The nanobody in this example covered a patch of a Micrococcales NUDIX hydrolase made up of several strands, an adjoining loop, and the end of the last helix with its short tail. Valines and other hydrophobic residues lay there among arginines and acidic side chains. All structures and outcomes described here were computed, and none was tested by experiment.

Target sequence: MSPSMVIAAGGIVVRVRAHGPELVLIHRPKYDDWSLPKGKVDPGEGIADAALREVEEETALRCELGDYVGTIVYTDETDSPKRTHYWLMSVVGERDFVPNREIDGRRWVSIDDATALLRRAEDRSLLDVITPAVALP

Starting nanobody, numbered sequentially rather than by an antibody scheme: QVQLVESGGGLVQPGGRLRLSCAASGFTFSRYDMQWYRQSPGTERELVAAINFDGSDTDYGDSVKGRFTISRDNAKTTVYLEMNSLKPEDTATYYCSAFRGLRPYWGRGTQVTVSS

Structure prediction before any mutation:
């Protein structure tokens, strides 16, 4: 509640596989990291609508909202505080993934692999919350 | 009311084949990924096959790859499991499942028995 809180939104896109649930991460070449798809909410845009838009822009996956997961608050390299809202999501359409300078990879990964790839503890904590809810056979 | 109704199970000889069907109602079928699971007495339920909402992507358990094929017909709101080269180890109750986000729906199951 320092000045200029940035509001962002993203998604945990989930599918079921024989080896368990998988989710989507995107690769950012600037940081050489894998992260959850997310981006800033546009002026006048609803936060849930921003989550769906950013996920489609970054992954080429058109999704529907599932359950709300929660928010992650952190301060970036410029000391700007950010609050990111996350939803579970399911794929309802897909376009060809086209790499660019900001995002050059998209990968479906297991929960365990996502835990190993995500560098922020706050992001990893989101996976702890969703694990028991996703595995319901 | 969501309903998933499996059919097509039965008794079959080793090496035989069966086709299971799962008729779905009460939800927008074309938006759901669908799965087949199976369970034998005394074991945990295992995923046999999965198919995404439009049928473009499939996955199989290691023990059934190359022998089983999942498919769907969104116009008929039905998912299928073609089972070839059946083995006694395939004996189980087979369940159809619909998954979207965190809310799986389950059918009541159909029995498949592979016995000489």
């Amino acid at each position: 509640m320092s000045p200029s809180m940035v509001i962002a939104a993203g998604g945990i896109v989930v599918r079921v596989r024989a080896h368990g649930p998988e989710l989507v991460l995107i690769h950012r070449p600037k940081y050489d990291d894998w992260s959850l798809p997310k981006g800033k909410v546009d002026p006048g845009e609803g936060i849930a609508d921003a989550a769906l838009r950013e996920v489609e822009e970054e992954t080429a996956l058109r999704c529907e909202l599932g359950d709300y997961v929660g928010t992650i608050v952190y301060t970036d390299e410029t000391d700007s505080p950010k609050r990111t809202h996350y939803w579970l999501m399911s794929v309802v359409g897909e376009r060809d993934f086209v790499p660019n300078r900001e995002i050059d990879g998209r990968r479906w990964v297991s929960i365990d692999d996502a835990t190993a790839l995500l560098r922020r503890a706050e992001d990893r904590s989101l996976l702890d919350v969703i694990t028991p809810a996703v595995a319901l056979p | 009311q969501v309903q998933l109704v499996e059919s097509g199970g039965g008794l079959v000889q080793p090496g035989g084949r069966l086709r299971l069907s799962c008729a779905a109602s009460g939800f927008t079928f074309s938006r759901y990924d669908m799965q087949w699971y199976r369970q034998s007495p005394g074991t945990e339920r295992e995923l046999v096959a999965a198919i995404n909402f439009d049928g473009s992507d499939t996955d199989y358990g290691d023990s059934v790859k190359g022998r089983f094929t999942i498919s769907r017909d969104n116009a008929k709101t039905t998912v299928y499991l073609e089972m070839n080269s059946l083995k006694p180890e395939d004996t189980a109750t087979y369940y159809c499942s619909a998954f979207r986000g965190l809310r799986p729906y389950w059918g009541r199951g159909t029995q498949v028995t592979v016995s000489s």

Initially, binder R31 and R100 formed salt bridges with target E64, while binder D57 paired with target R15 and R17. Binder L47, F53, F99, L102 and W106 supplied nonpolar contacts. Each mutant was built on the best design so far, called the working design, and compared with it.

## Mutant 1: R31K/D59Y

For the R31K/D59Y variant, predicted binding deteriorated sharply. In CDR1, R31 had paired with target E64, and in CDR2, D59 had rested against target R17 and hydrogen-bonded to the backbone of target A18. Lysine kept the charge, but bulky tyrosine may have been unable to reproduce that hydrogen bond. The mutant could not be placed reliably, leaving the cause uncertain.

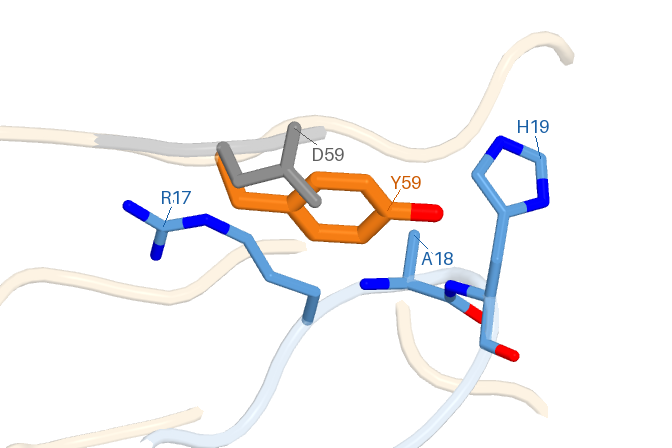
Binder D59Y is shown near target R17, A18 and H19, with the mutant laid onto the earlier pose, the old side chain gray, the new one orange and target residues blue. Only one of the repeated predictions is pictured each time, with dashes for its possible hydrogen bonds; the text counts only contacts that most of the models share.

## Mutant 2: L102I/P104V

The sequence containing L102I/P104V was predicted to bind far more loosely. In CDR3, L102 had packed against target L88 and V134, whereas P104 had made no lasting contact. No dependable binding arrangement emerged. Isoleucine branches closer to the backbone than leucine, and valine lacks proline's restraining ring, so either mutation could have disturbed the loop.

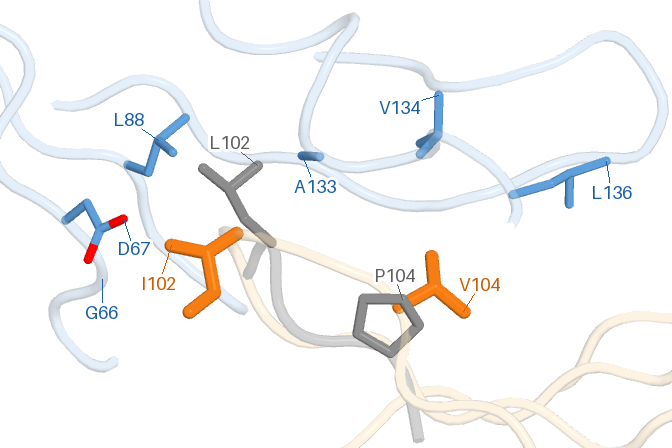
Binder L102I/P104V is shown with target G66, D67, L88, A133, V134 and L136.

## Mutant 3: R31H/L102I

Predicted affinity for the R31H/L102I variant went up, and it became the working design. Binder H31 replaced the salt bridge to target E64 with a hydrogen bond and also touched target V92. Binder I102 now lay against target D67. Nearby, binder F99 gained contacts with target V14 and V134, and the backbone of binder R103 hydrogen-bonded to that of target A133, suggesting a better-seated CDR3. Neither mutation could be credited alone, but the tolerance of isoleucine here cast suspicion on P104V in the preceding mutant.

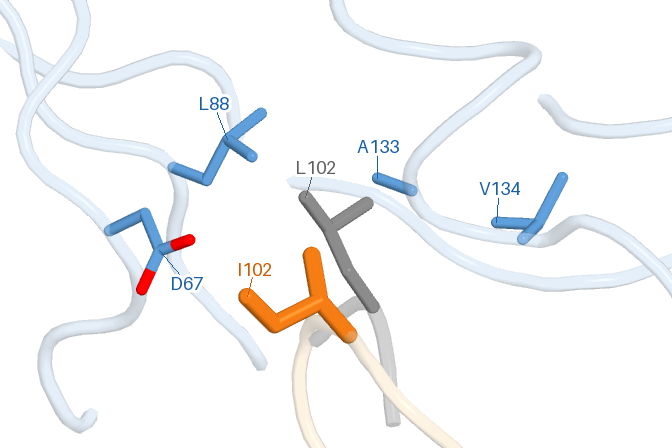
Binder L102I is shown among target D67, L88, A133 and V134.

## Mutant 4: D57E/F99Y

For the D57E/F99Y variant, modelled binding deteriorated. In CDR2, E57 kept the salt bridges to target R15 and R17, but its longer side chain came near target E94, possibly causing repulsion. In CDR3, Y99 touched the same three target valines as phenylalanine, although its hydroxyl may have suited them less well.

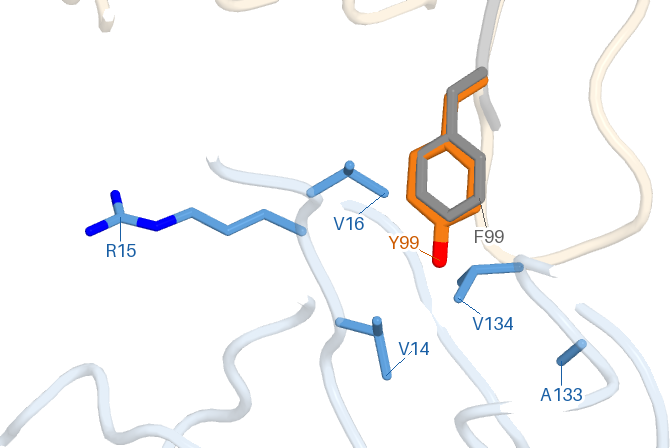
Binder F99Y is shown beside target V14, R15, V16, A133 and V134.

## Mutant 5: D59W/F99M

The sequence containing D59W/F99M was expected to bind much more loosely. Its position on the target was too uncertain to assign contacts. Tryptophan removed the small carboxylate that had met the backbone of target A18, while flexible methionine replaced the flat ring covering target V14, V16 and V134. Either loss could have mattered.

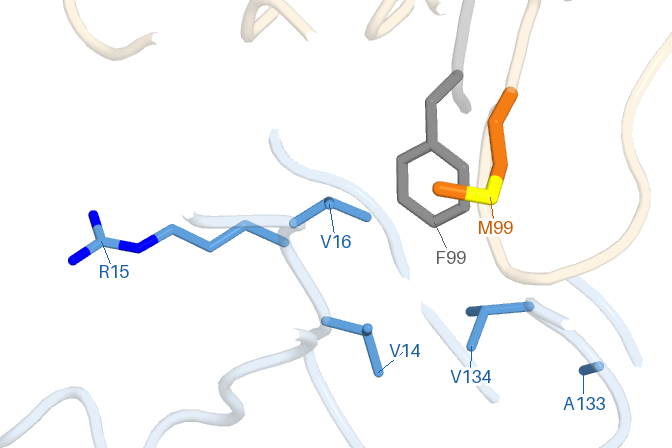
Binder F99M is shown with target V14, R15, V16, A133 and V134.

## Mutant 6: Y32R/F53L

Predicted affinity for the Y32R/F53L variant rose, and both mutations were carried forward. In CDR1, Y32 had lacked a steady partner, but arginine formed a salt bridge with target E64 and a hydrogen bond with target S90, while binder H31 let go of that glutamate. In CDR2, the smaller L53 touched only target G93, where phenylalanine had spanned V91 to G93.

Elsewhere, binder D33 gained a salt bridge with target R17, and binder Q35 and A50 settled against target V16 and R17, respectively, although binder F99 left target V14. The new charge pairs plausibly outweighed the lost packing.

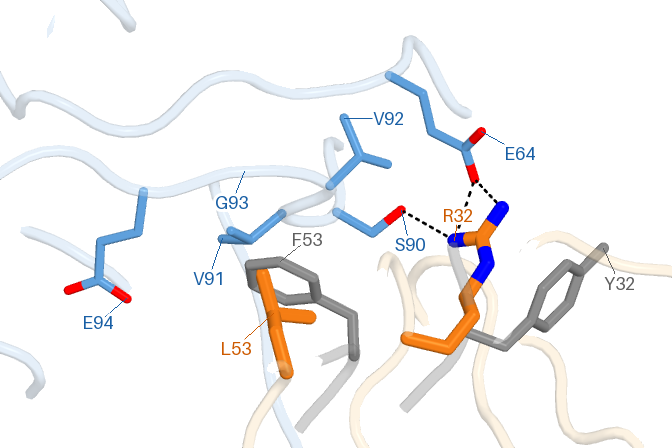
Binder Y32R/F53L is shown with target E64 and S90 through E94.

## Mutant 7: D33E/D59E

For the D33E/D59E variant, computed binding deteriorated greatly. Both glutamates formed salt bridges with target R17, and binder E59 kept the hydrogen bond to target A18. However, binder E33 approached the negative charge of target E94. Binder Q35 traded its packing against target V16 for a hydrogen bond to that residue's backbone, and binder L47 and I102 lost contact with target V16 and L88, respectively. The longer acids may have preserved their own pairings at the expense of the surrounding fit.

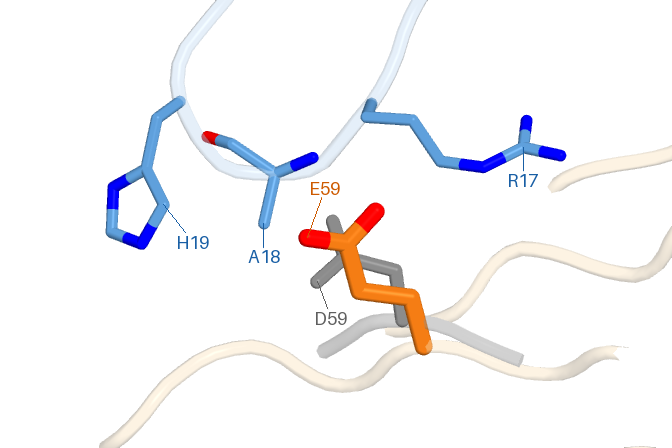
Binder D59E is shown beside target R17, A18 and H19.

## Mutant 8: D59Q/R100K

The sequence containing D59Q/R100K was predicted to bind far more weakly. Glutamine removed a negative charge beside target R17, and lysine replaced the CDR3 arginine paired with target E64, offering fewer ways to hydrogen-bond. Without a trustworthy model of the complex, neither explanation could be checked.

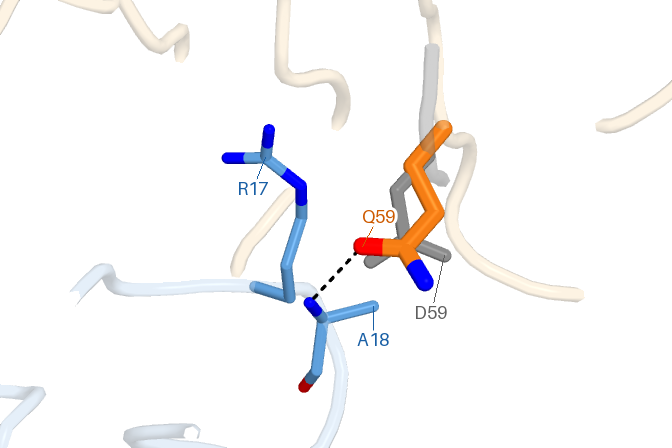
Binder D59Q is shown next to target R17 and A18.

## Mutant 9: H31F/I102F

Predicted affinity for the H31F/I102F variant stayed about the same, and the working design was retained. Binder F31 touched target V92, as histidine had. Binder F102 spread beyond target L88 to V14, G66, M89, A133 and V134, and the backbone of binder G101 hydrogen-bonded to target E64. Meanwhile, binder R100 lost its salt bridge, and binder P104 replaced W106 against target P137. The hydrophobic patch apparently accommodated a ring, but broader contact brought no net gain.

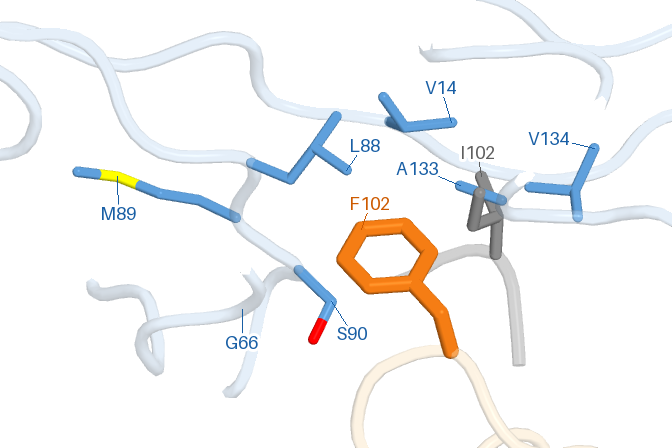
Binder I102F is shown among target V14, G66, L88, M89, S90, A133 and V134.

## Mutant 10: H31R/R32Y

For the H31R/R32Y variant, predicted binding deteriorated severely. Restoring the original CDR1 returned the salt bridge with target E64 to binder R31 and left Y32 without a stable partner. The nanobody shifted, gaining contacts with target A133 and D67, but binder D33 parted from target R17, and binder L47 from target V16 and R17. This suggested that the position from which an arginine reached the glutamate affected how the whole binder sat.

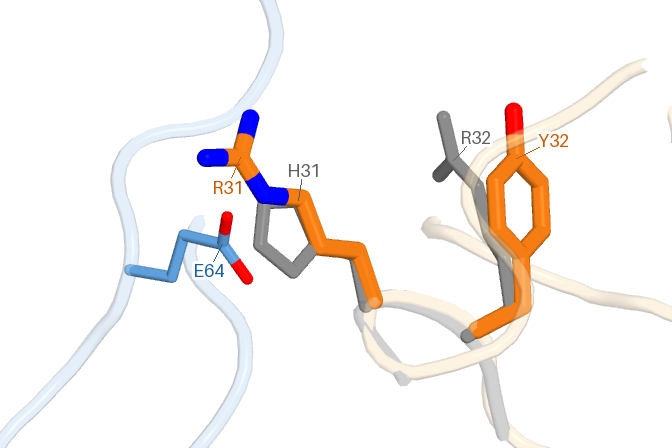
Binder H31R/R32Y is shown near target E64, with the old binder laid onto the new pose.

## Mutant 11: R32D/L53F

The sequence containing R32D/L53F bound much more loosely in the prediction. Binder D32 put a negative charge beside target E64, probably turning attraction into repulsion. Binder F53 regained target V91 and V92, but the contacts of binder D33, Q35 and A50 with target V16 and R17 disappeared.

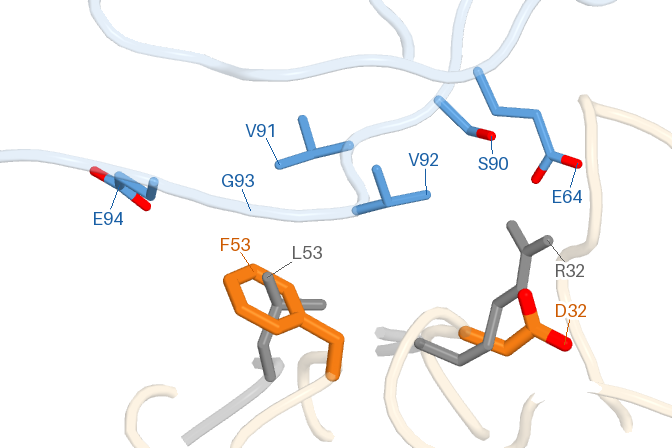
Binder R32D/L53F is shown with target E64 and S90 through E94.

## Mutant 12: D33K/L53I

Predicted affinity for the D33K/L53I variant fell steeply. No reliable complex was obtained. Lysine reversed the charge that had paired with target R17, making repulsion a reasonable inference, though the differently branched isoleucine near target G93 could also have contributed.

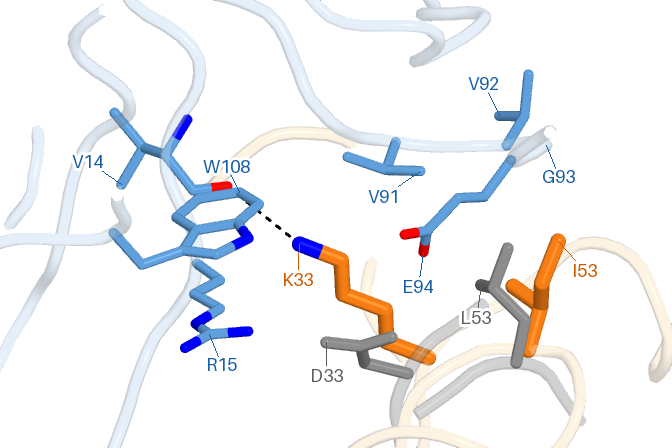
Binder D33K/L53I is shown with target V14, R15, V91 through E94, and W108.

## Mutant 13: L53F/F99L

For the L53F/F99L variant, modelled binding weakened. Binder F53 covered target V91 through E94, while L99 only grazed target V16. Binder D33, Q35 and A50 again lost their contacts, this time with R32 present. A ring at position 53 may have held that part of the binder away from the target, although its effect could not be separated from the reduced packing at position 99.

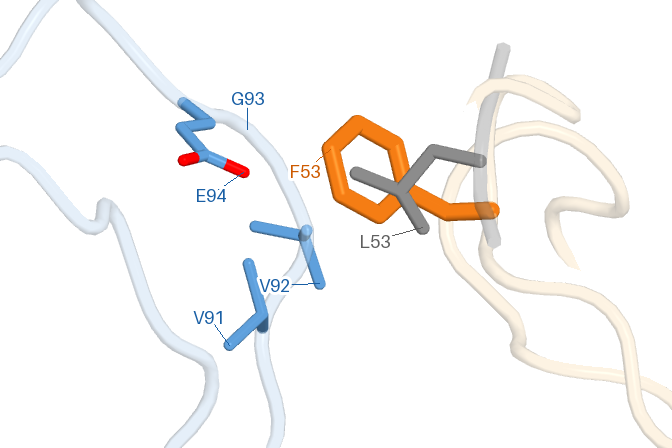
Binder L53F is shown against target V91, V92, G93 and E94.

## Mutant 14: D33S/F99Y

The sequence containing D33S/F99Y was computed to bind far more loosely. Short, neutral S33 gave up the salt bridge to target R17, and binder Q35 and A50 lost their packing. Binder Y99 still rested on target V16, so the contacts pointed mainly to the missing aspartate, without clearing the tyrosine.

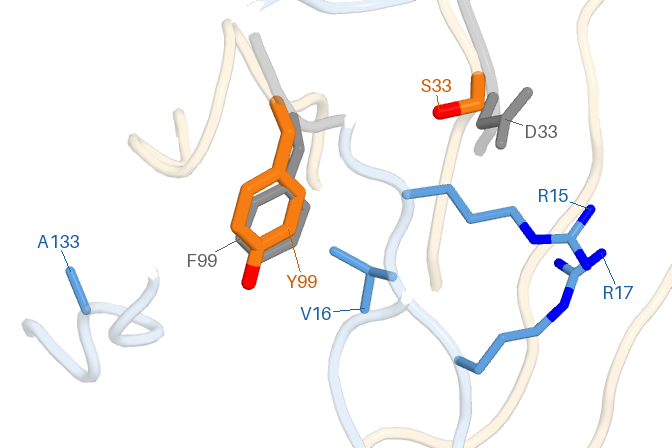
Binder D33S/F99Y is shown near target R15, V16, R17 and A133.

## Mutant 15: G101D/I102L

Predicted affinity for the G101D/I102L variant went up, and it became the working design. In CDR3, G101 had only brushed target V14, M89 and S90, whereas D101 made a backbone hydrogen bond with target E64. The restored binder L102 kept contact with target L88 and added G66. Replacing flexible glycine may have steadied the loop. Yet aspartate brought a like charge near target E64, and binder R100 lost its salt bridge there, so the contacts explained the gain only partly.

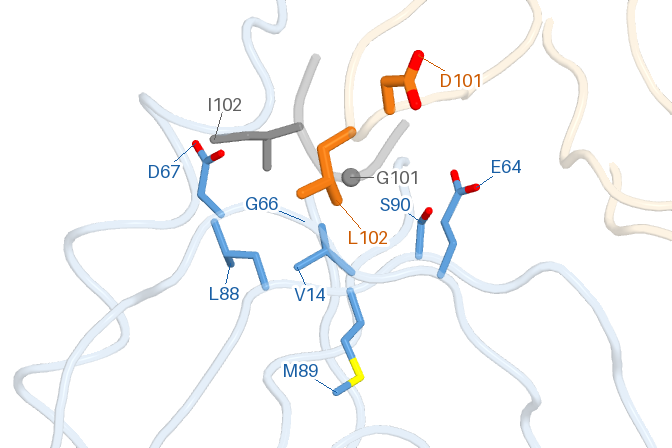
Binder G101D/I102L is shown with target V14, E64, G66, D67, L88, M89 and S90.

## The resulting design

This last mutant was the best overall and was predicted to bind far better than the starting nanobody. It carried R31H/Y32R/F53L/G101D, with position 102 back at leucine, and its interface was modelled with confidence.

Final sequence: QVQLVESGGGLVQPGGRLRLSCAASGFTFSHRDMQWYRQSPGTERELVAAINLDGSDTDYGDSVKGRFTISRDNAKTTVYLEMNSLKPEDTATYYCSAFRDLRPYWGRGTQVTVSS

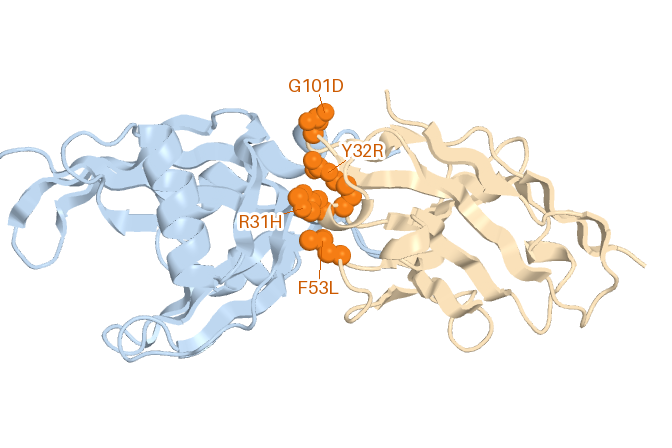
The whole final complex is shown with the target pale blue, the binder pale orange and the side chains that differ from the start as orange spheres.

## What the target wanted

The predictions favored short acids at binder positions 33, 57 and 59, facing target R15, R17 and the backbone of A18. They also favored an arginine reaching target E64 from binder position 32, with histidine or possibly phenylalanine at 31 against target V92. The preferred nonpolar residues were leucine at 53 along target V91 to G93, phenylalanine at 99 over target V16 and V134, and a hydrophobic side chain at 102 beside target L88, with leucine alongside D101 faring best. Binder framework residues L47 and W106 added packing but were never varied.

Changes to avoid included lengthening, neutralizing or reversing the acids around the target arginines, placing an acid at binder position 32, and replacing binder F99 or, more tentatively, P104. Because mutations came in pairs, these preferences were inferred from combinations. Across them, the predictions favored well-placed charges and a close overall fit over larger side chains that simply touched more of the target.